Interviewer: Which surface of the target does this nanobody cover?

Designer: It covers an exposed strand, the following loop and a neighbouring helix of a ubiquitin related modifier 1 family protein from Ruminiclostridium papyrosolvens.

Interviewer: The target sequence is MVNVEVSKAICDIGTRQIENSNITISEMLNLLSQESEVFRRNVFTEENEISSHILIFVNSSDYRAKGGADYVLNDNDDIKILALLGGG

The starting nanobody, numbered sequentially, is QVQLQESGGGLVQAGGSLRLSCAASGSTDGIRSYGWYRQAPGKQRELVAVILDSVIMYADSVKGRFTISRDNAKNTVYLQMDSLRPEDTAVYYCNANTSPPNGVKYWGQGTQVTVSS

A model of the two together, with the target as the first chain:
């Protein structure tokens, strides 16, 4: 079981539980985008790339240190998806 | 064209169980995922569960109580709902999607679930 927490700064998803966690971070983000168009707009650019304003942590480590969007989720992973606070 | 028909809703006492079914018909070959959503009176529609191949995602509010599954031979998706609570009262909608994020979304007509205390 993987726990996924989405910051309220991104959308109102909150927390989700993923079973059979043989998917990548990229596939996880697509599942959340299917649920919420607001999530999709805030997380992905128009070119369908992960926005530079999005932070993703896997067990308190930045996902890029774990191989990036191709990281395959493992049982008991704790995923946190946050947005950088922008100036303005 | 895909058509989704939900069934299995009804009235049940708190602590009880129901099993919802969603039969898919038509051009189903392009469907990548199925899901269940619910909408209570005065609230926005919310996700309950999604199944894509063997990968399953649940809303936190139903964790450990609801189980999504599918029978590919029957083109049918199920939601087993156990330990029902009054706050589970809602219209439950079946959903099917082709490839996200550019996919087509199909919705059923909904089935009412009412949980009395």
């Amino acid at each position: 079981m993987v726990n996924v927490e989405v910051s309220k700064a991104i959308c109102d998803i909150g927390t989700r539980q993923i079973e059979n966690s043989n998917i990548t971070i990229s596939e996880m983000l697509n599942l959340l985008s299917q649920e919420s168009e607001v999530f999709r707009r805030n997380v992905f650019t128009e070119e369908n790339e992960i926005s530079s304003h999005i932070l993703i942590f896997v067990n308190s480590s930045d996902y890029r240190a774990k191989g990036g969007a191709d990281y395959v989720l493992n049982d008991n992973d704790d995923i946190k998806i946050l947005a950088l606070l922008g100036g303005g | 064209q895909v058509q989704l028909q939900e069934s299995g809703g009804g009235l049940v006492q708190a602590g009880g169980s129901l099993r919802l079914s969603c039969a898919a018909s038509g051009s189903t070959d392009g469907i990548r995922s199925y899901g269940w959503y619910r909408q209570a009176p005065g609230k926005q529609r919310e996700l309950v569960a999604v199944i894509l191949d063997s990968v399953i995602m649940y809303a936190d509010s139903v964790k450990g109580r609801f189980t999504i599954s599918r029978d590919n031979a029957k083109n049918t998706v199920y939601l087993q709902m156990d330990s029902l609570r009054p706050e589970d009262t809602a219209v439950y909608y079946c959903n099917a999607n082709t490839s996200p994020p550019n996919g087509v979304k199909y919705w059923g007509q909904g089935t009412q679930v009412t949980v009395s205390s």

How do they meet?

Designer: The binder's CDR2 pairs backbone to backbone with target Gln17 and Glu19, while CDR1 and CDR3 reach target Gln34 on the helix. All structures and binding effects here are computed, so they are plausible guesses rather than measurements. Each variant is compared with the reference, the best design so far.

Interviewer: Binder Ser33 hydrogen-bonds to target Gln34, and binder Ser54, Ile56 and Tyr58 make backbone hydrogen bonds with target Asn20, Glu19 and Gln17. What do S33A, S54L, I56L and Y58K do together?

Designer: The variant ranks far lower and cannot be placed reliably. No single change can be blamed.

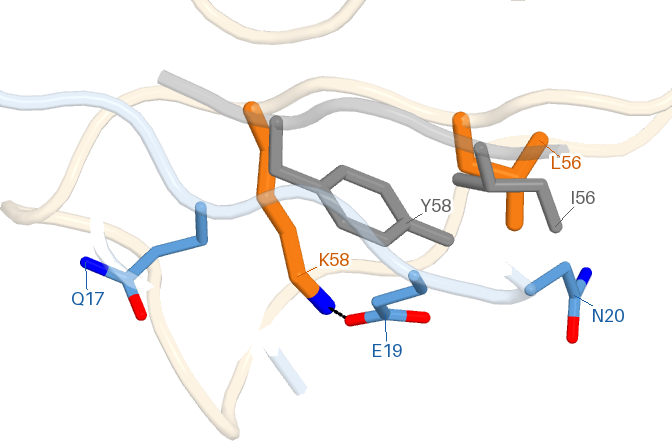
Y58K and I56L near target Gln17, Glu19 and Asn20, with old side chains gray, new ones orange and target residues blue. The close-ups each come from a single predicted structure, whose polar contacts are dashed; the description keeps to bonds found in a majority of the models.

Interviewer: And V50S, where the valine grazes target Leu31 and Gln34?

Designer: The predicted effect is neutral, so valine stays. Serine still brushes Leu31, and extra packing by binder Leu52, Ile56 and Tyr58 brings no net gain.

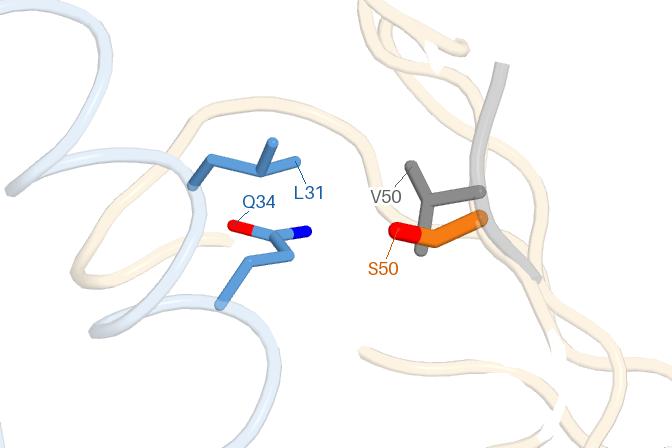
V50S beside target Leu31 and Gln34.

Interviewer: What about S54G, at the backbone bond to target Asn20?

Designer: It is expected to reduce affinity sharply, and the binding mode becomes uncertain. Glycine may make the CDR2 turn too flexible.

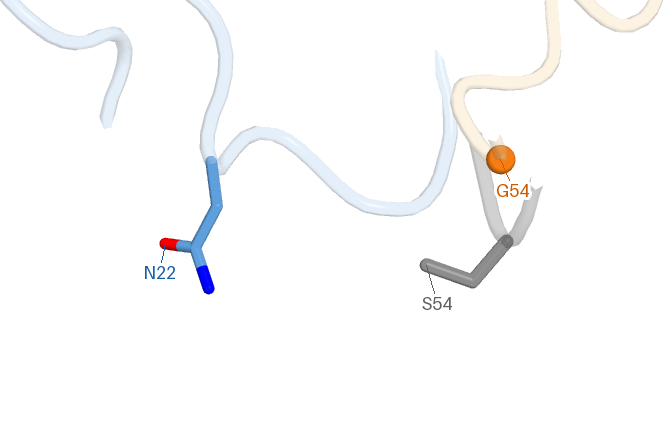
S54G near target Asn22.

Interviewer: Binder Val55 rests on target Ile23, and binder Asn97 on target Gln34. What if V55Q and N97S join I56F and Y58F in the paired strand?

Designer: The predicted effect is strongly negative, with no dependable docking. Losing valine's hydrophobic contact could contribute, but that change is not isolated.

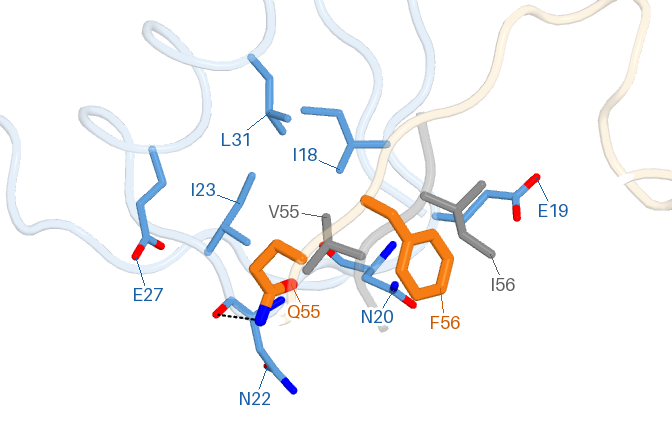
V55Q and I56F near target Glu19, Asn20 and Ile23.

Interviewer: Binder Met57 nestles among target Arg16, Ile18, Leu31 and Leu32. How does M57H fare?

Designer: It is expected to be a far weaker binder, with no settled position. Polar histidine probably suits this largely hydrophobic pocket poorly.

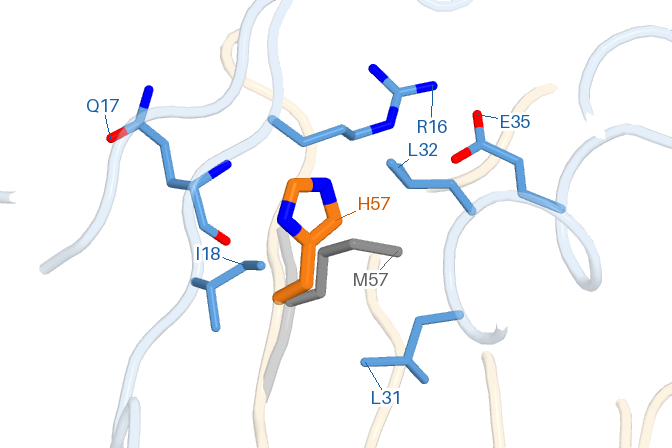
M57H, laid onto the earlier design's pose, among target Arg16, Ile18, Leu31 and Leu32.

Interviewer: And M57Y, in the same pocket?

Designer: It ranks far lower too, again without a trustworthy complex. Both results suggest that a slim, flexible chain fits where rigid rings do not.

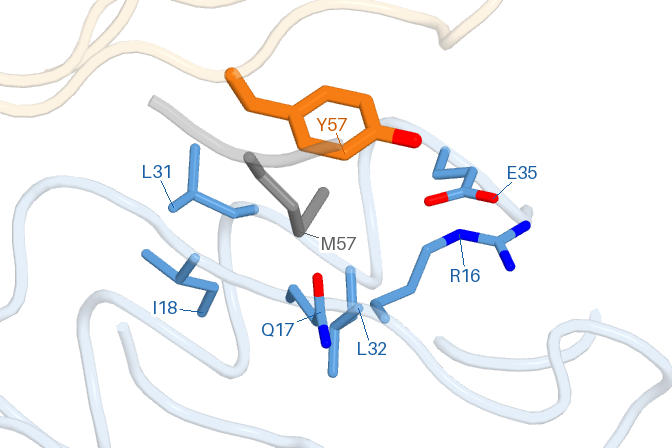
M57Y among target Arg16, Ile18, Leu31 and Leu32.

Interviewer: Binder Leu52 only just reaches target Leu31. What does L52F do?

Designer: It is expected to enhance affinity and becomes the reference. Phenylalanine packs against Leu31, its larger ring apparently closing a gap.

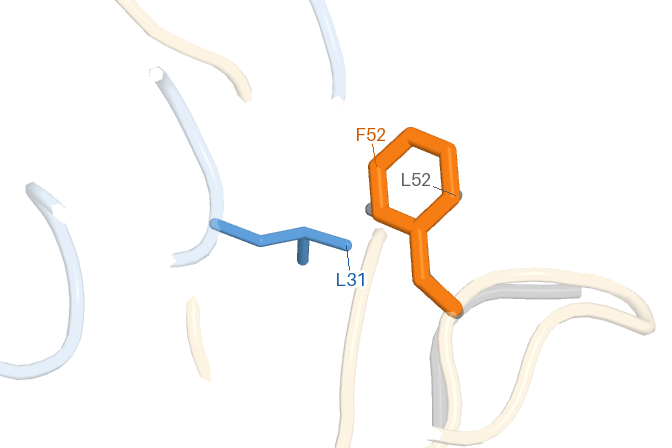
L52F beside target Leu31.

Interviewer: What about S54R, replacing the serine bonded to target Asn20?

Designer: It ranks about level and is not kept. The backbone bond persists, so there seems to be room for a long side chain but no reward.

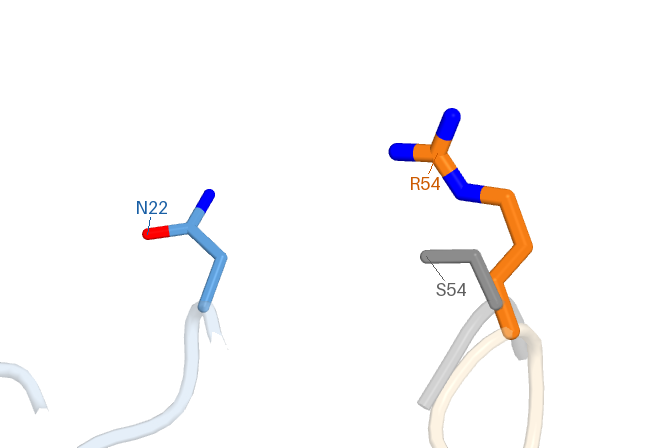
S54R near target Asn22.

Interviewer: And S33T, at the hydrogen bond to target Gln34?

Designer: The predicted effect is positive, and the change is kept. Threonine preserves the bond, and binder Phe52 now also meets target Ile23. The added methyl may steady the local packing.

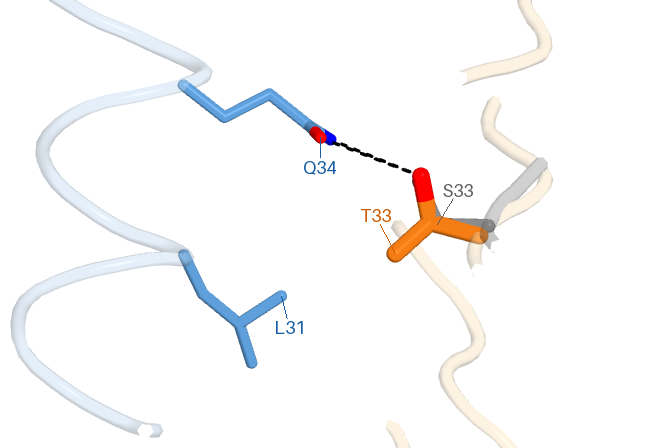
S33T beside target Leu31 and Gln34.

Interviewer: Consider G30S, S54T, P100V and N102R. In the binder, Gly30 has no lasting contact, Ser54 bonds to target Asn20, Pro100 lies against target Asn30, Leu31 and Gln34, and Asn102 hydrogen-bonds to target Arg40.

Designer: This variant ranks higher, and all four changes carry forward. Thr54 keeps the backbone bond, Val100 touches target Asn30 and Leu31, and Ser30 stays free, while Phe52 leaves target Ile23. Binder Arg102 forms a salt bridge with target Glu37 and lies against target Arg40 despite their like charges. The bridge may help, but its share is not isolated.

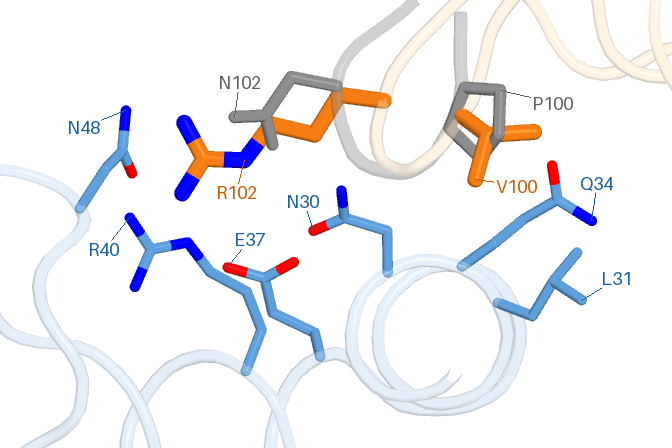
P100V and N102R near target Asn30, Leu31, Glu37 and Arg40.

Interviewer: Binder Asp29 has no stable partner on the target. Does D29S matter?

Designer: Predicted affinity is essentially unchanged, so aspartate stays. Serine finds no partner either.

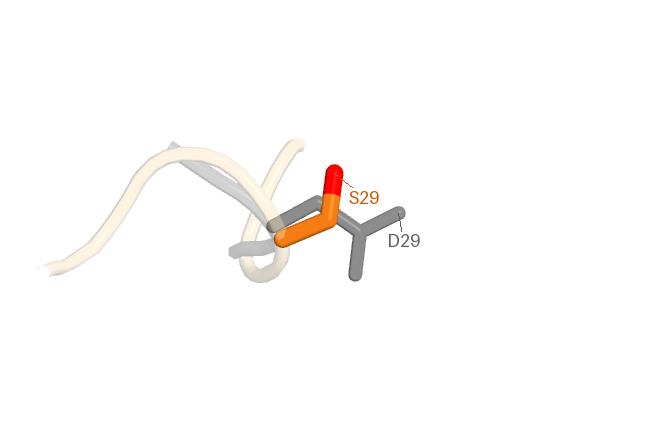
D29S, with no target residue close enough to draw.

Interviewer: What about F52D, replacing the ring on target Leu31?

Designer: It is expected to reduce affinity greatly, and no clear docking emerges. Burying a charge against leucine is probably costly.

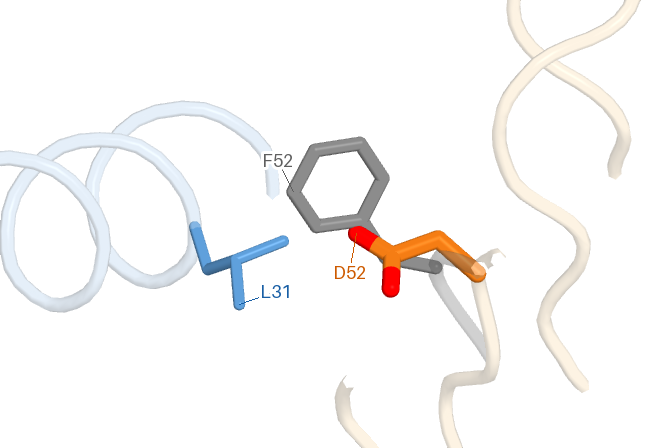
F52D, laid onto the earlier design's pose, beside target Leu31.

Interviewer: Take T33S, V55G, S99G and P101V. Binder Thr33 bonds to target Gln34, which binder Ser99 grazes; Val55 touches target Ile23, and Pro101 touches target Asn30 and Ser33.

Designer: Together they rank far lower. The Gln34 bond survives, but Gly55 loses target Ile23 and Val101 shifts to target Arg40. Binder Thr54 loses its backbone bond, and Val100 and Arg102 lose some packing. Glycine may again loosen CDR2, though the other changes could matter.

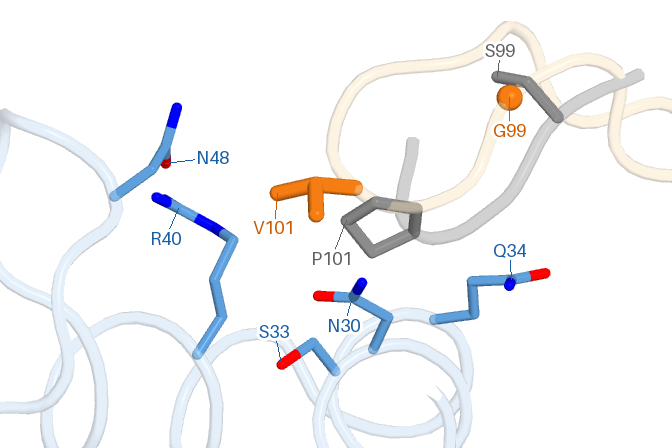
P101V and S99G near target Asn30, Ser33, Gln34 and Arg40.

Interviewer: And V100H, where valine sits on target Asn30 and Leu31?

Designer: The predicted effect is strongly negative. Histidine merely skims target Gln34 and Asn48, and binder Pro101 loses target Ser33. A compact nonpolar residue seems to seat this loop better.

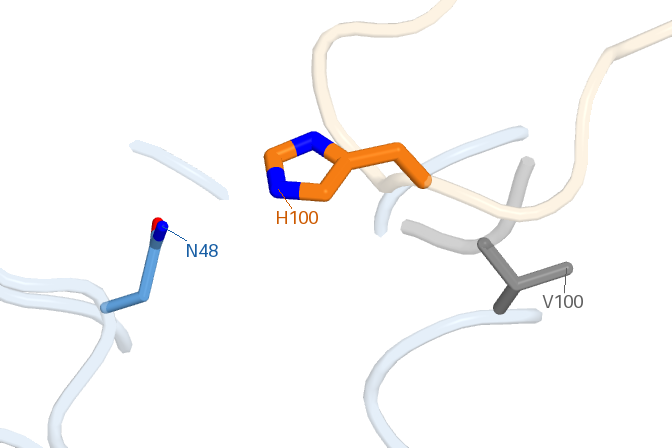
V100H near target Asn48, with the old binder laid onto the new pose.

Interviewer: What of V55E, Y58R, P101N and K105H? The old residues meet, respectively, the target's Ile23, its Gln17 and Glu19, its Asn30 and Ser33, and its Gln34 backbone.

Designer: A much weaker binder is expected, with no reliable placement. Putting charged or polar groups at several packing sites is a plausible cause.

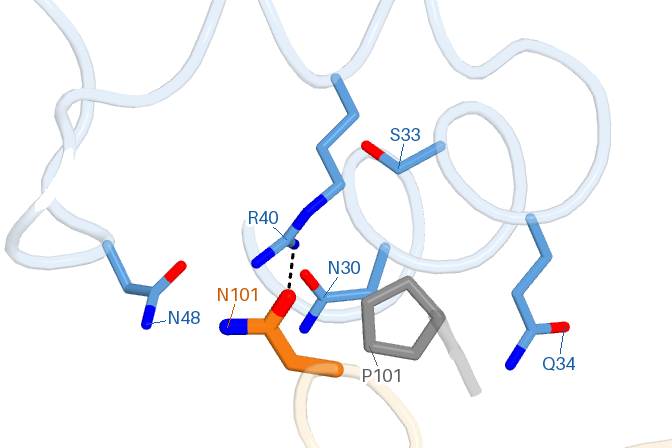
P101N near target Asn30, Ser33 and Gln34.

Interviewer: How about I56L and Y58W, opposite target Glu19 and Gln17, with N97Q at target Gln34 and P101I at target Asn30 and Ser33?

Designer: That variant ranks far lower. Strand pairing and the Gln34 contact hold, but binder Ile101 misses target Ser33, and binder Arg102 stops packing against target Arg40. These modest losses do not fully explain the drop.

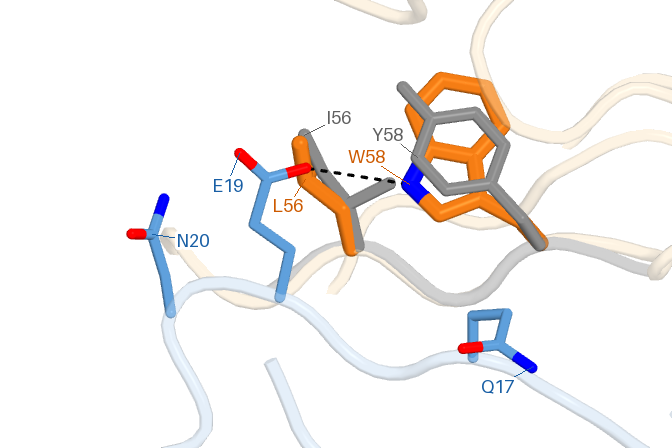
Y58W and I56L near target Gln17, Glu19 and Asn20.

Interviewer: And Y58W alone, where tyrosine pairs with target Gln17 and leans on target Glu19?

Designer: It is expected to enhance affinity and joins the reference. Tryptophan keeps the pairing, packs against target Met1 and hydrogen-bonds to Glu19, which binder Ile56 now presses against. Its broad ring and NH donor probably suit this spot. The preceding drop therefore seems to involve the accompanying changes.

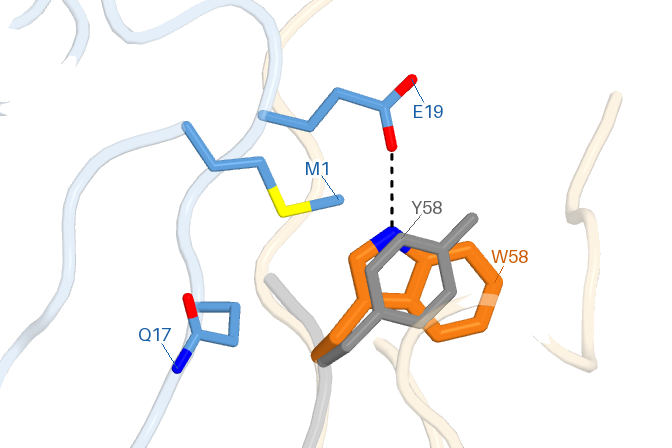
Y58W beside target Met1, Gln17 and Glu19.

Interviewer: Binder Arg102 bridges to target Glu37 beside target Arg40. What does R102Y do?

Designer: It ranks about the same, so arginine stays. Tyrosine packs against Arg40 and hydrogen-bonds to it, while binder Pro101 gains target Gln34. These contacts and reduced charge repulsion may offset the lost bridge.

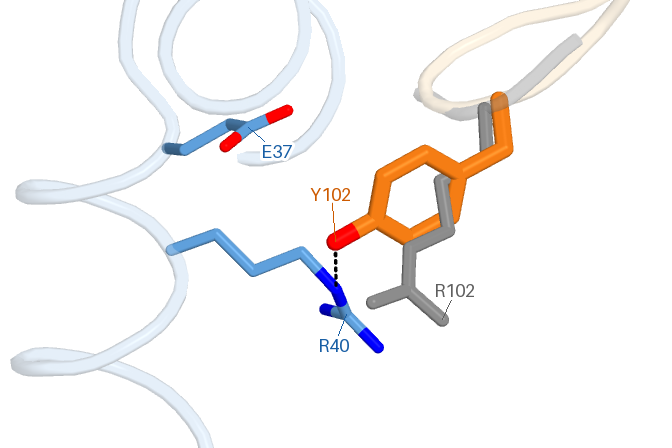
R102Y beside target Glu37 and Arg40.

Interviewer: Which design is best overall?

Designer: The one carrying G30S, S33T, L52F, S54T, Y58W, P100V and N102R. It ranks far higher than the start, and its interface is confidently predicted.

Its sequence is QVQLQESGGGLVQAGGSLRLSCAASGSTDSIRTYGWYRQAPGKQRELVAVIFDTVIMWADSVKGRFTISRDNAKNTVYLQMDSLRPEDTAVYYCNANTSVPRGVKYWGQGTQVTVSS

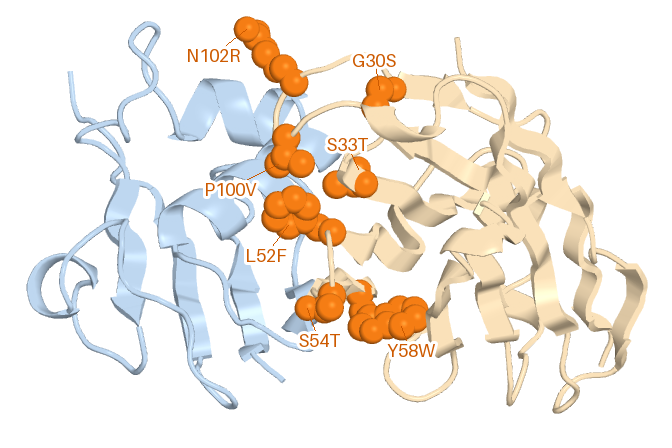
The final complex, with the target pale blue, the binder pale orange and side chains that differ from the start as orange spheres.

Interviewer: What does this target want from a binder?

Designer: The predictions favor a CDR2 strand paired with target Gln17 and Glu19. Around it, the binder does best with flexible Met57 in the hydrophobic pocket, aromatic Phe52 on target Leu31, nonpolar Val55 on target Ile23 and Trp58 reaching target Met1. Along the helix, they favor binder Thr33 bonding to target Gln34, compact nonpolar Val100, and either arginine or tyrosine at binder position 102. They disfavor glycine at binder position 54, rings at 57, aspartate at 52 and histidine at 100.